# Side-chain replacements in a nanobody against RNA polymerase subunit M

The surface covered by this nanobody lay on DNA-directed RNA polymerase subunit M from Sulfolobaceae. It comprised the C-terminal helix and tail, a neighbouring strand and a few nearby residues, which together formed a hydrophobic patch bordered by basic side chains.

Target sequence: MKKGSRLAVIVKSDKLYAICVFRGIFIEKIFFELEEKAVREKFYNSSVVGEVKDISSDKEKEEYCKSILEKIERKLNKLLMK

Starting nanobody: QVQLQESGGGLVQAGGSLRLSCTYSGQTSSLFAVGWFRQAPGKERETVATIFINLGIIQYADAVKGRFTISRDNAKDTVYLEMNSLKPEDTAVYYCASHDFYSDNDEYDNWGQGTQVTVSS

Here is the predicted structure of the unmutated complex.
Amino acid sequence: MKKGSRLAVIVKSDKLYAICVFRGIFIEKIFFELEEKAVREKFYNSSVVGEVKDISSDKEKEEYCKSILEKIERKLNKLLMK
Amino acid sequence: QVQLQESGGGLVQAGGSLRLSCTYSGQTSSLFAVGWFRQAPGKERETVATIFINLGIIQYADAVKGRFTISRDNAKDTVYLEMNSLKPEDTAVYYCASHDFYSDNDEYDNWGQGTQVTVSS
């Protein structure tokens, strides 16, 4: 597979952790969980790992990934039973 | 769009059990939540149980806690509602509904046709 064509970052919101897998500037796949260990397990057990060996630091991609995670968290908060 | 189909409803005696199935198809990769809802004649539709597909969070209405169990089978694209210790007041049309996490609204917006559950005394 083309090494360096995909990059993964990890981010956190108030309640959730996410790993976003990028192809270029676009998110190809997002994993999210309530706990960091769980999101890492989901990422490392996925078929995507064969093409992305590890999680990287990238400030712009982290900021974008976090904005997406925050939208997901707002949906969670609105759909939870009160 | 996601298509939902319920099955497993029927007539059962009080104290009995049923398992409902909600099979989802179509554009399911971004499915965020599936819920079971019910509506008895002359009543407002109410939430029974929900499952957040990615997160695994499960919630139950107080009226069904300890009697109903929601679960899913990823291989079959199906969410189940196992209903035990059924009571006449559980009689209703049961619906499954879903929410996609890329949707711009925060409502359950894909609904099945419903399946009748009737609990006789």

All structures and outcomes were computed predictions, and none was measured in the laboratory. Residues are numbered sequentially along each chain, without an antibody numbering scheme.

In the starting model, binder Phe32 in CDR1 and Phe52, Leu55 and Ile57 in CDR2 covered the hydrophobic patch, while CDR3 gathered polar groups around target Lys75. Each step altered the best design so far, called the working design, and its replacements were carried forward only if the prediction improved.

## 1. A33L/I57L

The model predicted greatly impaired binding for A33L/I57L. Binder Ala33 in CDR1 had grazed target Leu79, and Ile57 had rested against target Leu34 and Leu76. The variant could not be placed reliably. Added bulk at 33 or altered branching at 57 may have spoiled the fit.

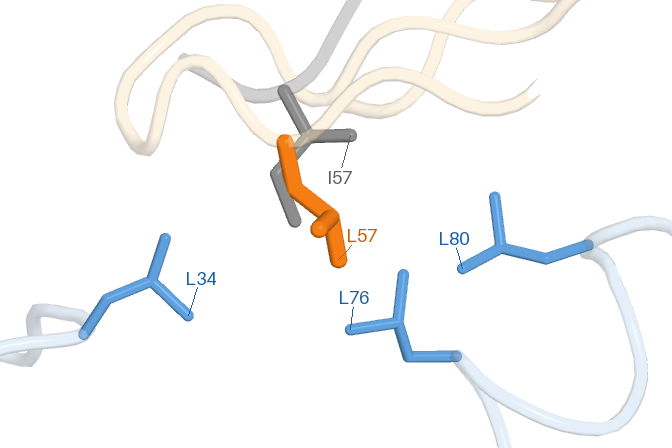
I57L beside target Leu34, Leu76 and Leu80, with the old side chain gray, the new one orange and target residues blue. Here and below, any dashes link polar atoms that lie close in one sampled model; the text goes by what most predictions agree on, which may be fewer bonds.

## 2. F32W/Q59W

Introduced into the working design, F32W/Q59W produced a large predicted loss in binding. Binder Phe32 had nestled among target Phe32, Ile72, Lys75, Leu76 and Leu79, while Gln59 in CDR2 had hydrogen-bonded to the backbone of target Met81. No dependable complex emerged, perhaps because one or both sites lacked room for an indole.

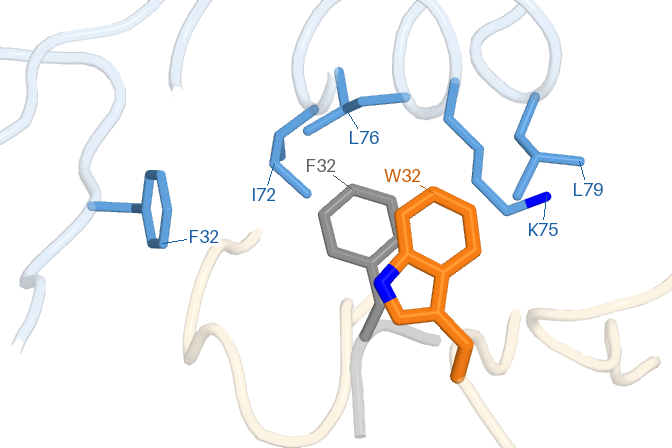
F32W among target Phe32, Ile72, Lys75, Leu76 and Leu79.

## 3. F32I/N54E

With F32I/N54E, the binder was predicted to underperform the working design. Its placement became uncertain. Isoleucine removed the central aromatic ring, and glutamate added charge where CDR2 Asn54 had touched target Phe32 and made a backbone hydrogen bond to target Lys42. Either could have been responsible.

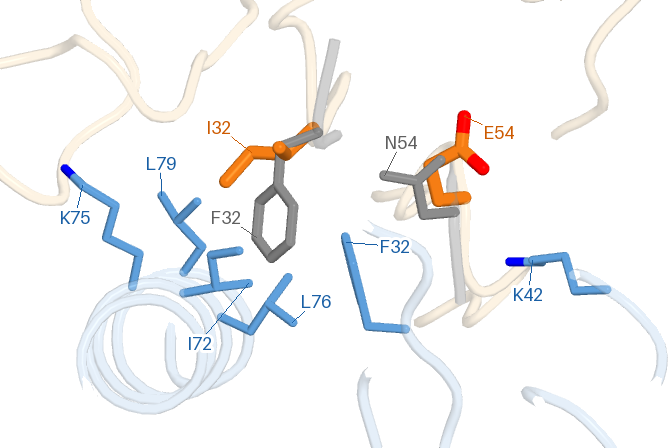
F32I/N54E with target Phe32, Lys42, Ile72, Lys75, Leu76 and Leu79.

## 4. F52S

Modelled binding was essentially unaltered by F52S, which was not retained. Serine kept contact with target Leu80 but gave up Leu76 and Leu79, and binder Leu55 lost target Leu16. New CDR3 contacts may have compensated, including Phe101 against target Ile72 and a hydrogen bond from Tyr108 to the backbone of target Leu79.

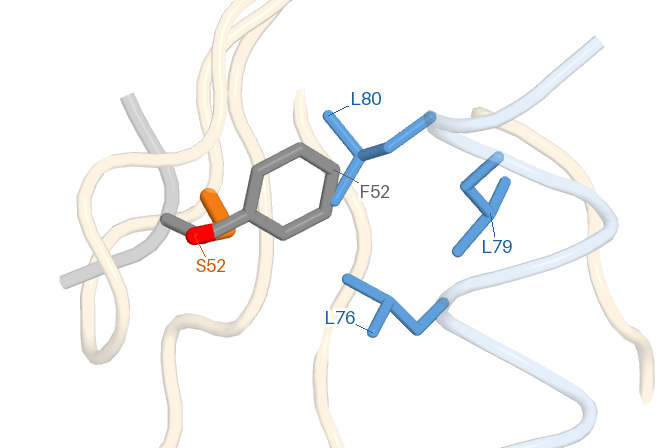
F52S beside target Leu76, Leu79 and Leu80.

## 5. S103R

S103R produced a predicted gain in binding and entered the working design. This CDR3 position made a backbone hydrogen bond to target Lys75 both before and after, but binder Asp106 now also lay against that lysine. Arginine may therefore have acted indirectly, by settling the loop.

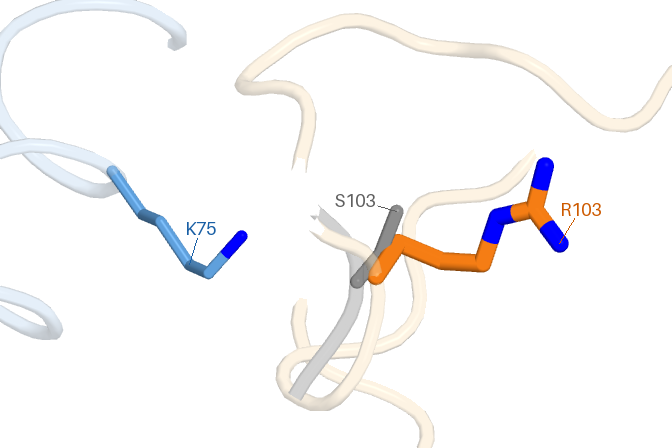
S103R beside target Lys75.

## 6. D100N/N105S

The D100N/N105S binder fell short of the working design in predicted binding. In CDR3, position 100 lost its faint contact with target Lys75, while Ser105 preserved the backbone hydrogen bond to it. Binder Asp106 no longer packed against the lysine, suggesting a less closely seated loop.

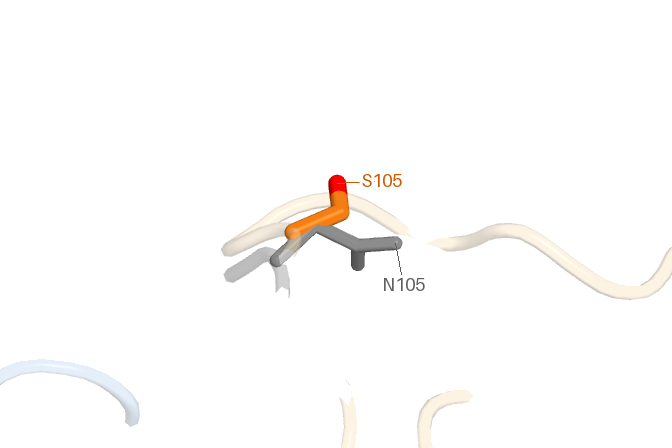
Close-up of N105S in the binder.

## 7. F52L/R103S

The prediction for F52L/R103S was severely impaired binding. No reliable arrangement remained in which to follow binder Phe52's former contacts with target Leu76, Leu79 and Leu80. The variant differed from the starting nanobody only by Leu52, suggesting that branched leucine fitted poorly where both a flat ring and a small serine had been tolerated.

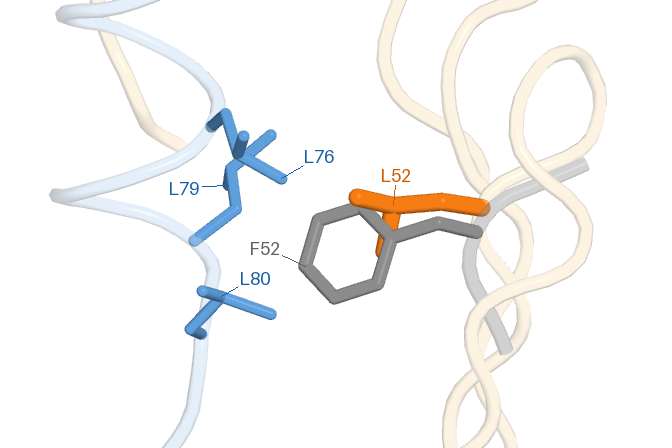
F52L beside target Leu76, Leu79 and Leu80.

## 8. A33S/L55V

Introducing A33S/L55V caused a large loss in computed binding. Binder Leu55 had spanned target Leu16, Phe32, Glu33 and Leu76. Valine may have been too short, or a hydroxyl at 33 unwelcome near target Leu79, but the modelled complex was too uncertain to tell.

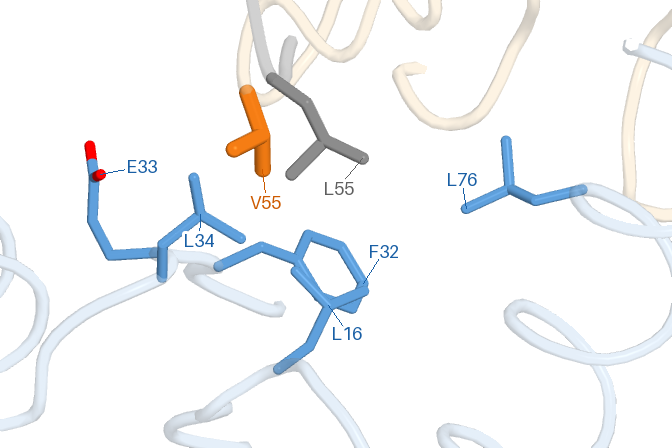
L55V among target Leu16, Phe32, Glu33, Leu34 and Leu76.

## 9. N54G/F101L

Carrying N54G/F101L, the binder was predicted to outperform the working design, and both replacements were kept. Gly54 retained the backbone hydrogen bond to target Lys42 but left target Phe32. Binder Phe101 had by now only brushed target Lys75, whereas Leu101 lay against target Phe32 and Ile72. Better hydrophobic packing plausibly helped, although neither replacement was tested alone.

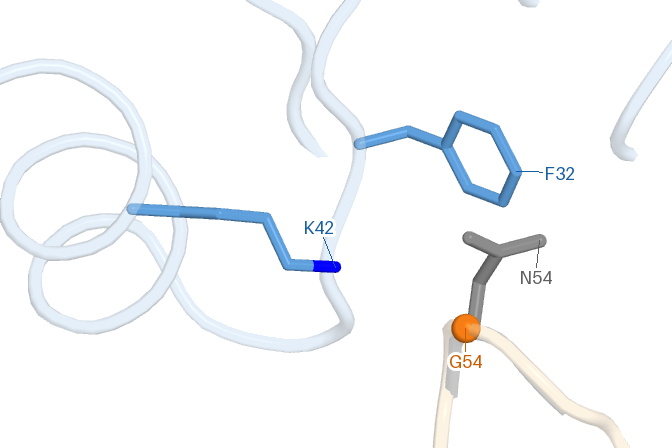
N54G beside target Phe32 and Lys42.

## 10. F52L/R103S

Repeated in the new working design, F52L/R103S again gave much weaker predicted binding. The binder had no trustworthy placement, so Gly54 and Leu101 apparently could not offset the combined loss of the ring over the target's leucines and the CDR3 arginine.

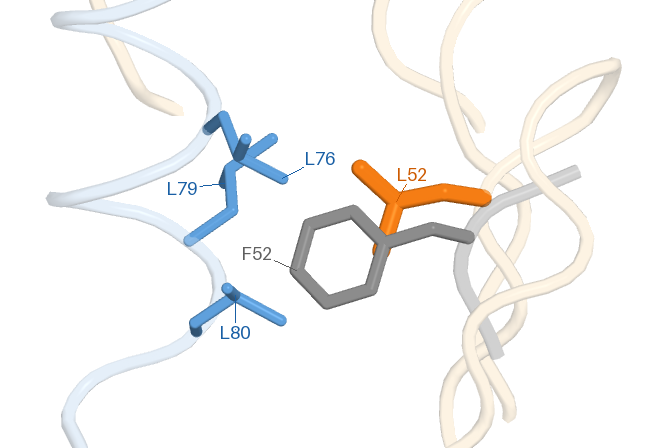
F52L with target Leu76, Leu79 and Leu80.

## 11. G54S/D100S

G54S/D100S brought a gain in modelled binding, and both were carried forward. Binder Ser54 lost the hydrogen bond to target Lys42 and only skimmed target Phe32, Glu33 and Lys42. Ser100, like the aspartate before it, scarcely reached target Lys75. These contacts did not explain the gain.

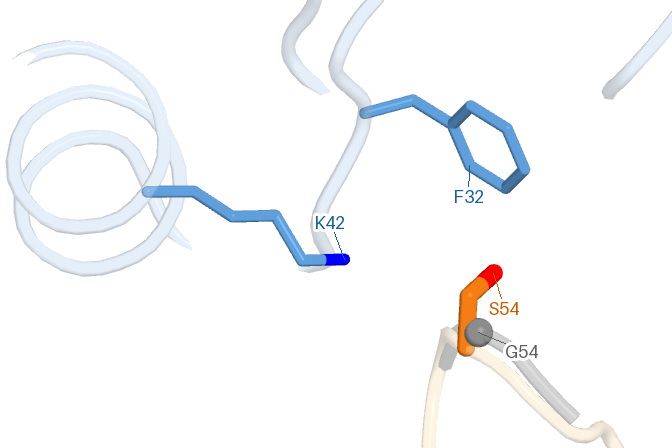
G54S beside target Phe32 and Lys42.

## 12. L55F/Y102D

With L55F/Y102D, the binder was expected to bind less well than the working design. Phe55 kept leucine's partners and added target Leu34, while CDR3 position 102 made no lasting contact as either residue. Wider contact thus did not guarantee a better prediction.

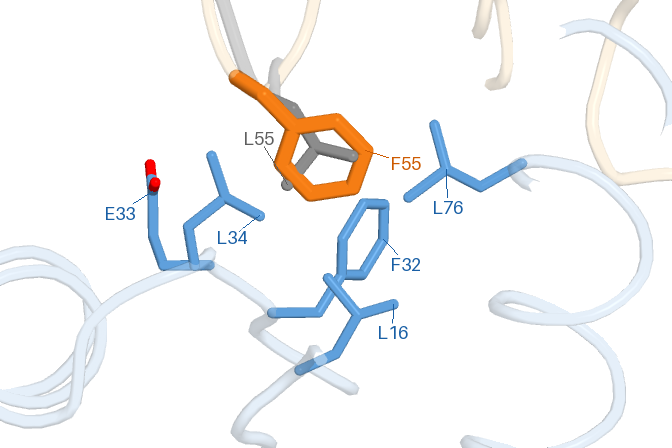
L55F among target Leu16, Phe32, Glu33, Leu34 and Leu76.

## 13. L55F

For L55F alone, the model gave greatly impaired binding. The ring still met target Leu16, Phe32, Glu33 and Leu76, so the cost probably lay in its size or shape. The milder loss in step 12 suggested that Asp102 had partly compensated, by a route the contacts left unclear.

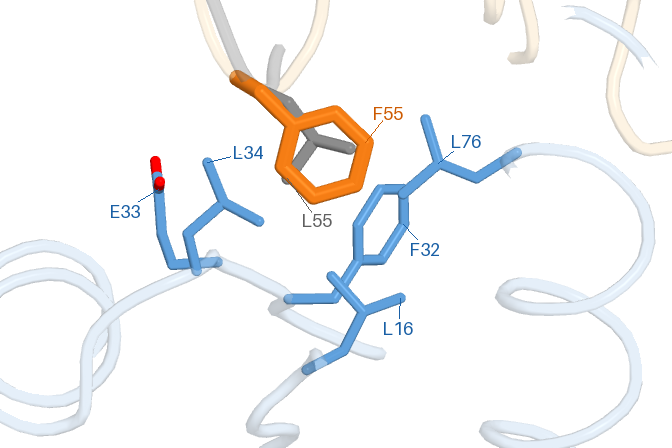
L55F with target Leu16, Phe32, Glu33, Leu34 and Leu76.

## 14. S54R/H99Q

Placed in the working design, S54R/H99Q produced a steep predicted loss. His99 in CDR3 had hydrogen-bonded to target Lys75 and leaned on target Leu79, and the variant yielded no credible complex. Glutamine may have failed in that double role, or Arg54 may have been repelled by target Lys42.

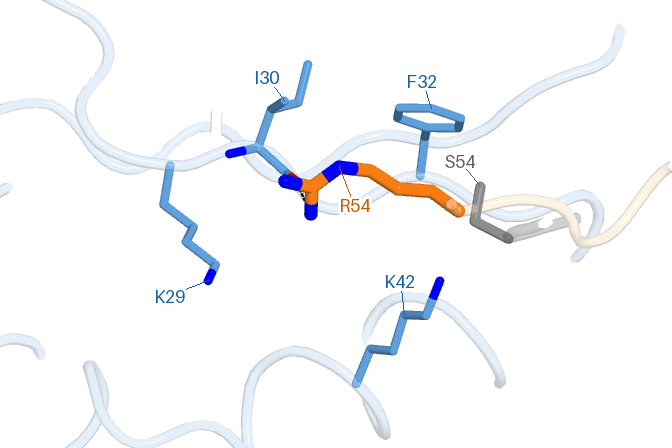
S54R near target Lys29, Ile30, Phe32 and Lys42.

## 15. R103S/N105S

The R103S/N105S binder fell far below the working design in computed binding. Ser103 kept its backbone hydrogen bond to target Lys75, but Ser105 did not. Binder Asp106 also lost its salt bridges to target Arg74 and Lys75, consistent with a shift of the loop.

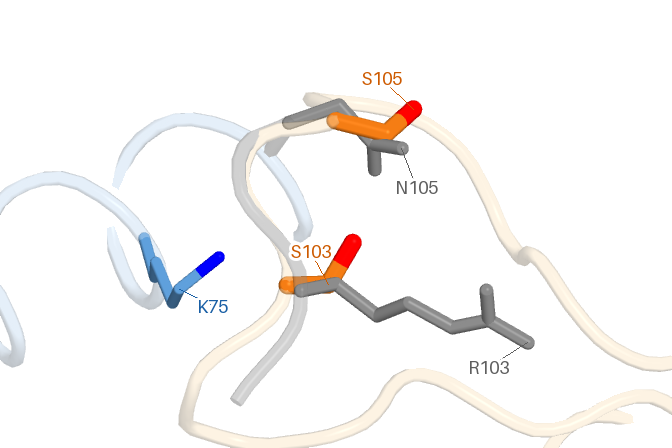
R103S/N105S beside target Lys75.

## 16. Q59L/R103Y

Predicted binding was sharply impaired by Q59L/R103Y. The binder's position was left unresolved. Gln59 had lain along target Leu80 and Met81, and a leucine side chain could not reproduce its hydrogen bond, although exchanging Arg103 near target Lys75 may also have mattered.

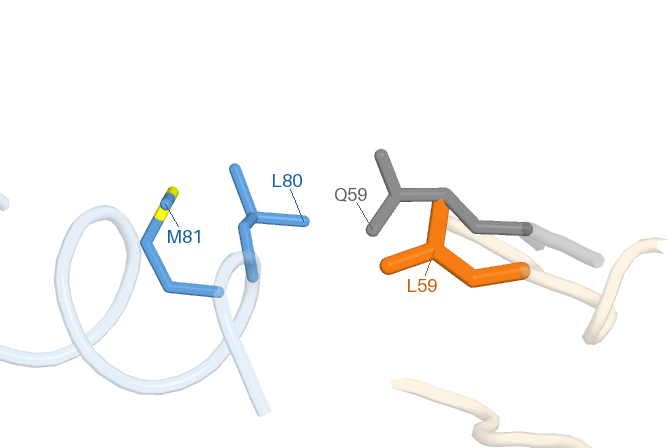
Q59L beside target Leu80 and Met81.

## 17. L101T/N105E

Introducing L101T/N105E led to a large loss in modelled binding. The smaller, more polar Thr101 reached target Phe32 but no longer Ile72. Despite its complementary charge, Glu105 lost the backbone hydrogen bond to target Lys75, and binder Asp106 lost its salt bridges. Both hydrophobic and polar contacts had therefore suffered.

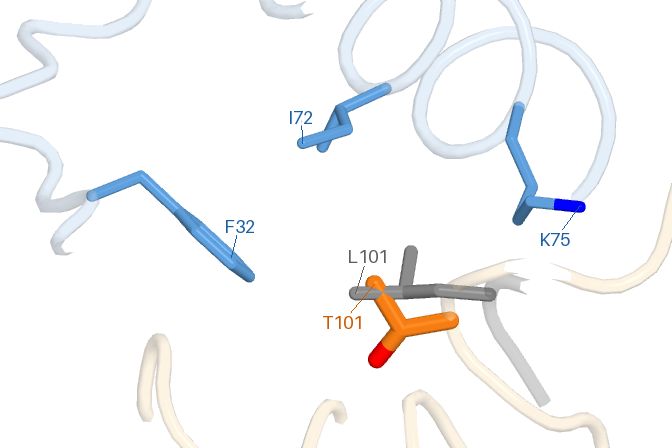
L101T beside target Phe32, Ile72 and Lys75.

## 18. S54N/R103S

With S54N/R103S, the binder was predicted to underperform the working design by a wide margin. Asn54 recovered its contact with target Phe32 and its backbone hydrogen bond to target Lys42, yet binder Asp106 stopped packing against target Lys75. This mirrored step 5, although a cost from Asn54 could not be excluded.

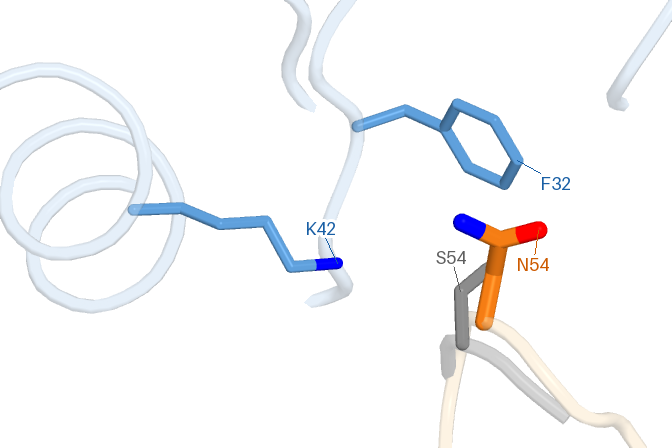
S54N beside target Phe32 and Lys42.

## The resulting design

The best design came from step 11. It carried N54S/D100S/F101L/S103R relative to the starting nanobody and was predicted to bind far better, with a confidently modelled interface.

Final nanobody: QVQLQESGGGLVQAGGSLRLSCTYSGQTSSLFAVGWFRQAPGKERETVATIFISLGIIQYADAVKGRFTISRDNAKDTVYLEMNSLKPEDTAVYYCASHSLYRDNDEYDNWGQGTQVTVSS

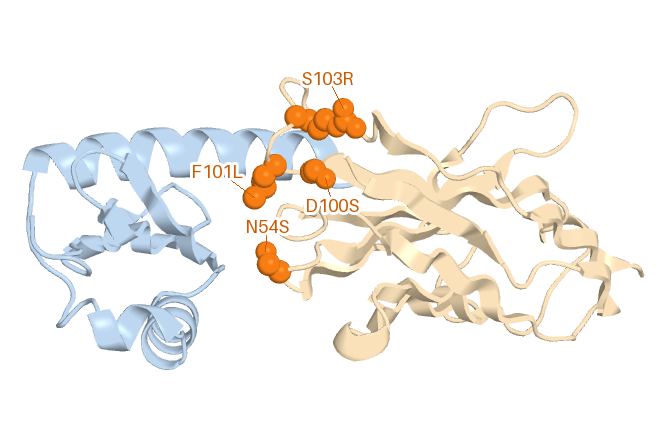
The whole final complex, with the target pale blue, the binder pale orange and side chains that differ from the start as orange spheres.

## What the predictions favoured

Over the hydrophobic patch, the predictions favoured an aromatic ring at binder position 32 and aliphatic side chains at 55, 57 and 101, specifically phenylalanine, leucine, isoleucine and leucine. Position 52 accepted phenylalanine or serine. At the target's C-terminal end, binder Gln59 supplied a hydrogen bond, Thr47 and Thr50 met target Met81, and Tyr108 covered target Leu79.

At the basic edge, they favoured a CDR3 that held target Lys75 through His99 and the backbone at 103 and 105, with acidic Asp106 bridging target Arg74 and Lys75. Arg103 was the only replacement to improve predicted binding on its own, while the small serines at 54 and 100 were favoured as a pair.

The predictions argued most directly against phenylalanine at binder position 55 and leucine at 52. Every variant that replaced Phe32, Ala33, Ile57, Gln59, His99, Arg103 or Asn105 also fared worse, although always with a second replacement. Overall, they favoured closely matched hydrophobic shapes over added bulk, together with an undisturbed polar network around target Lys75.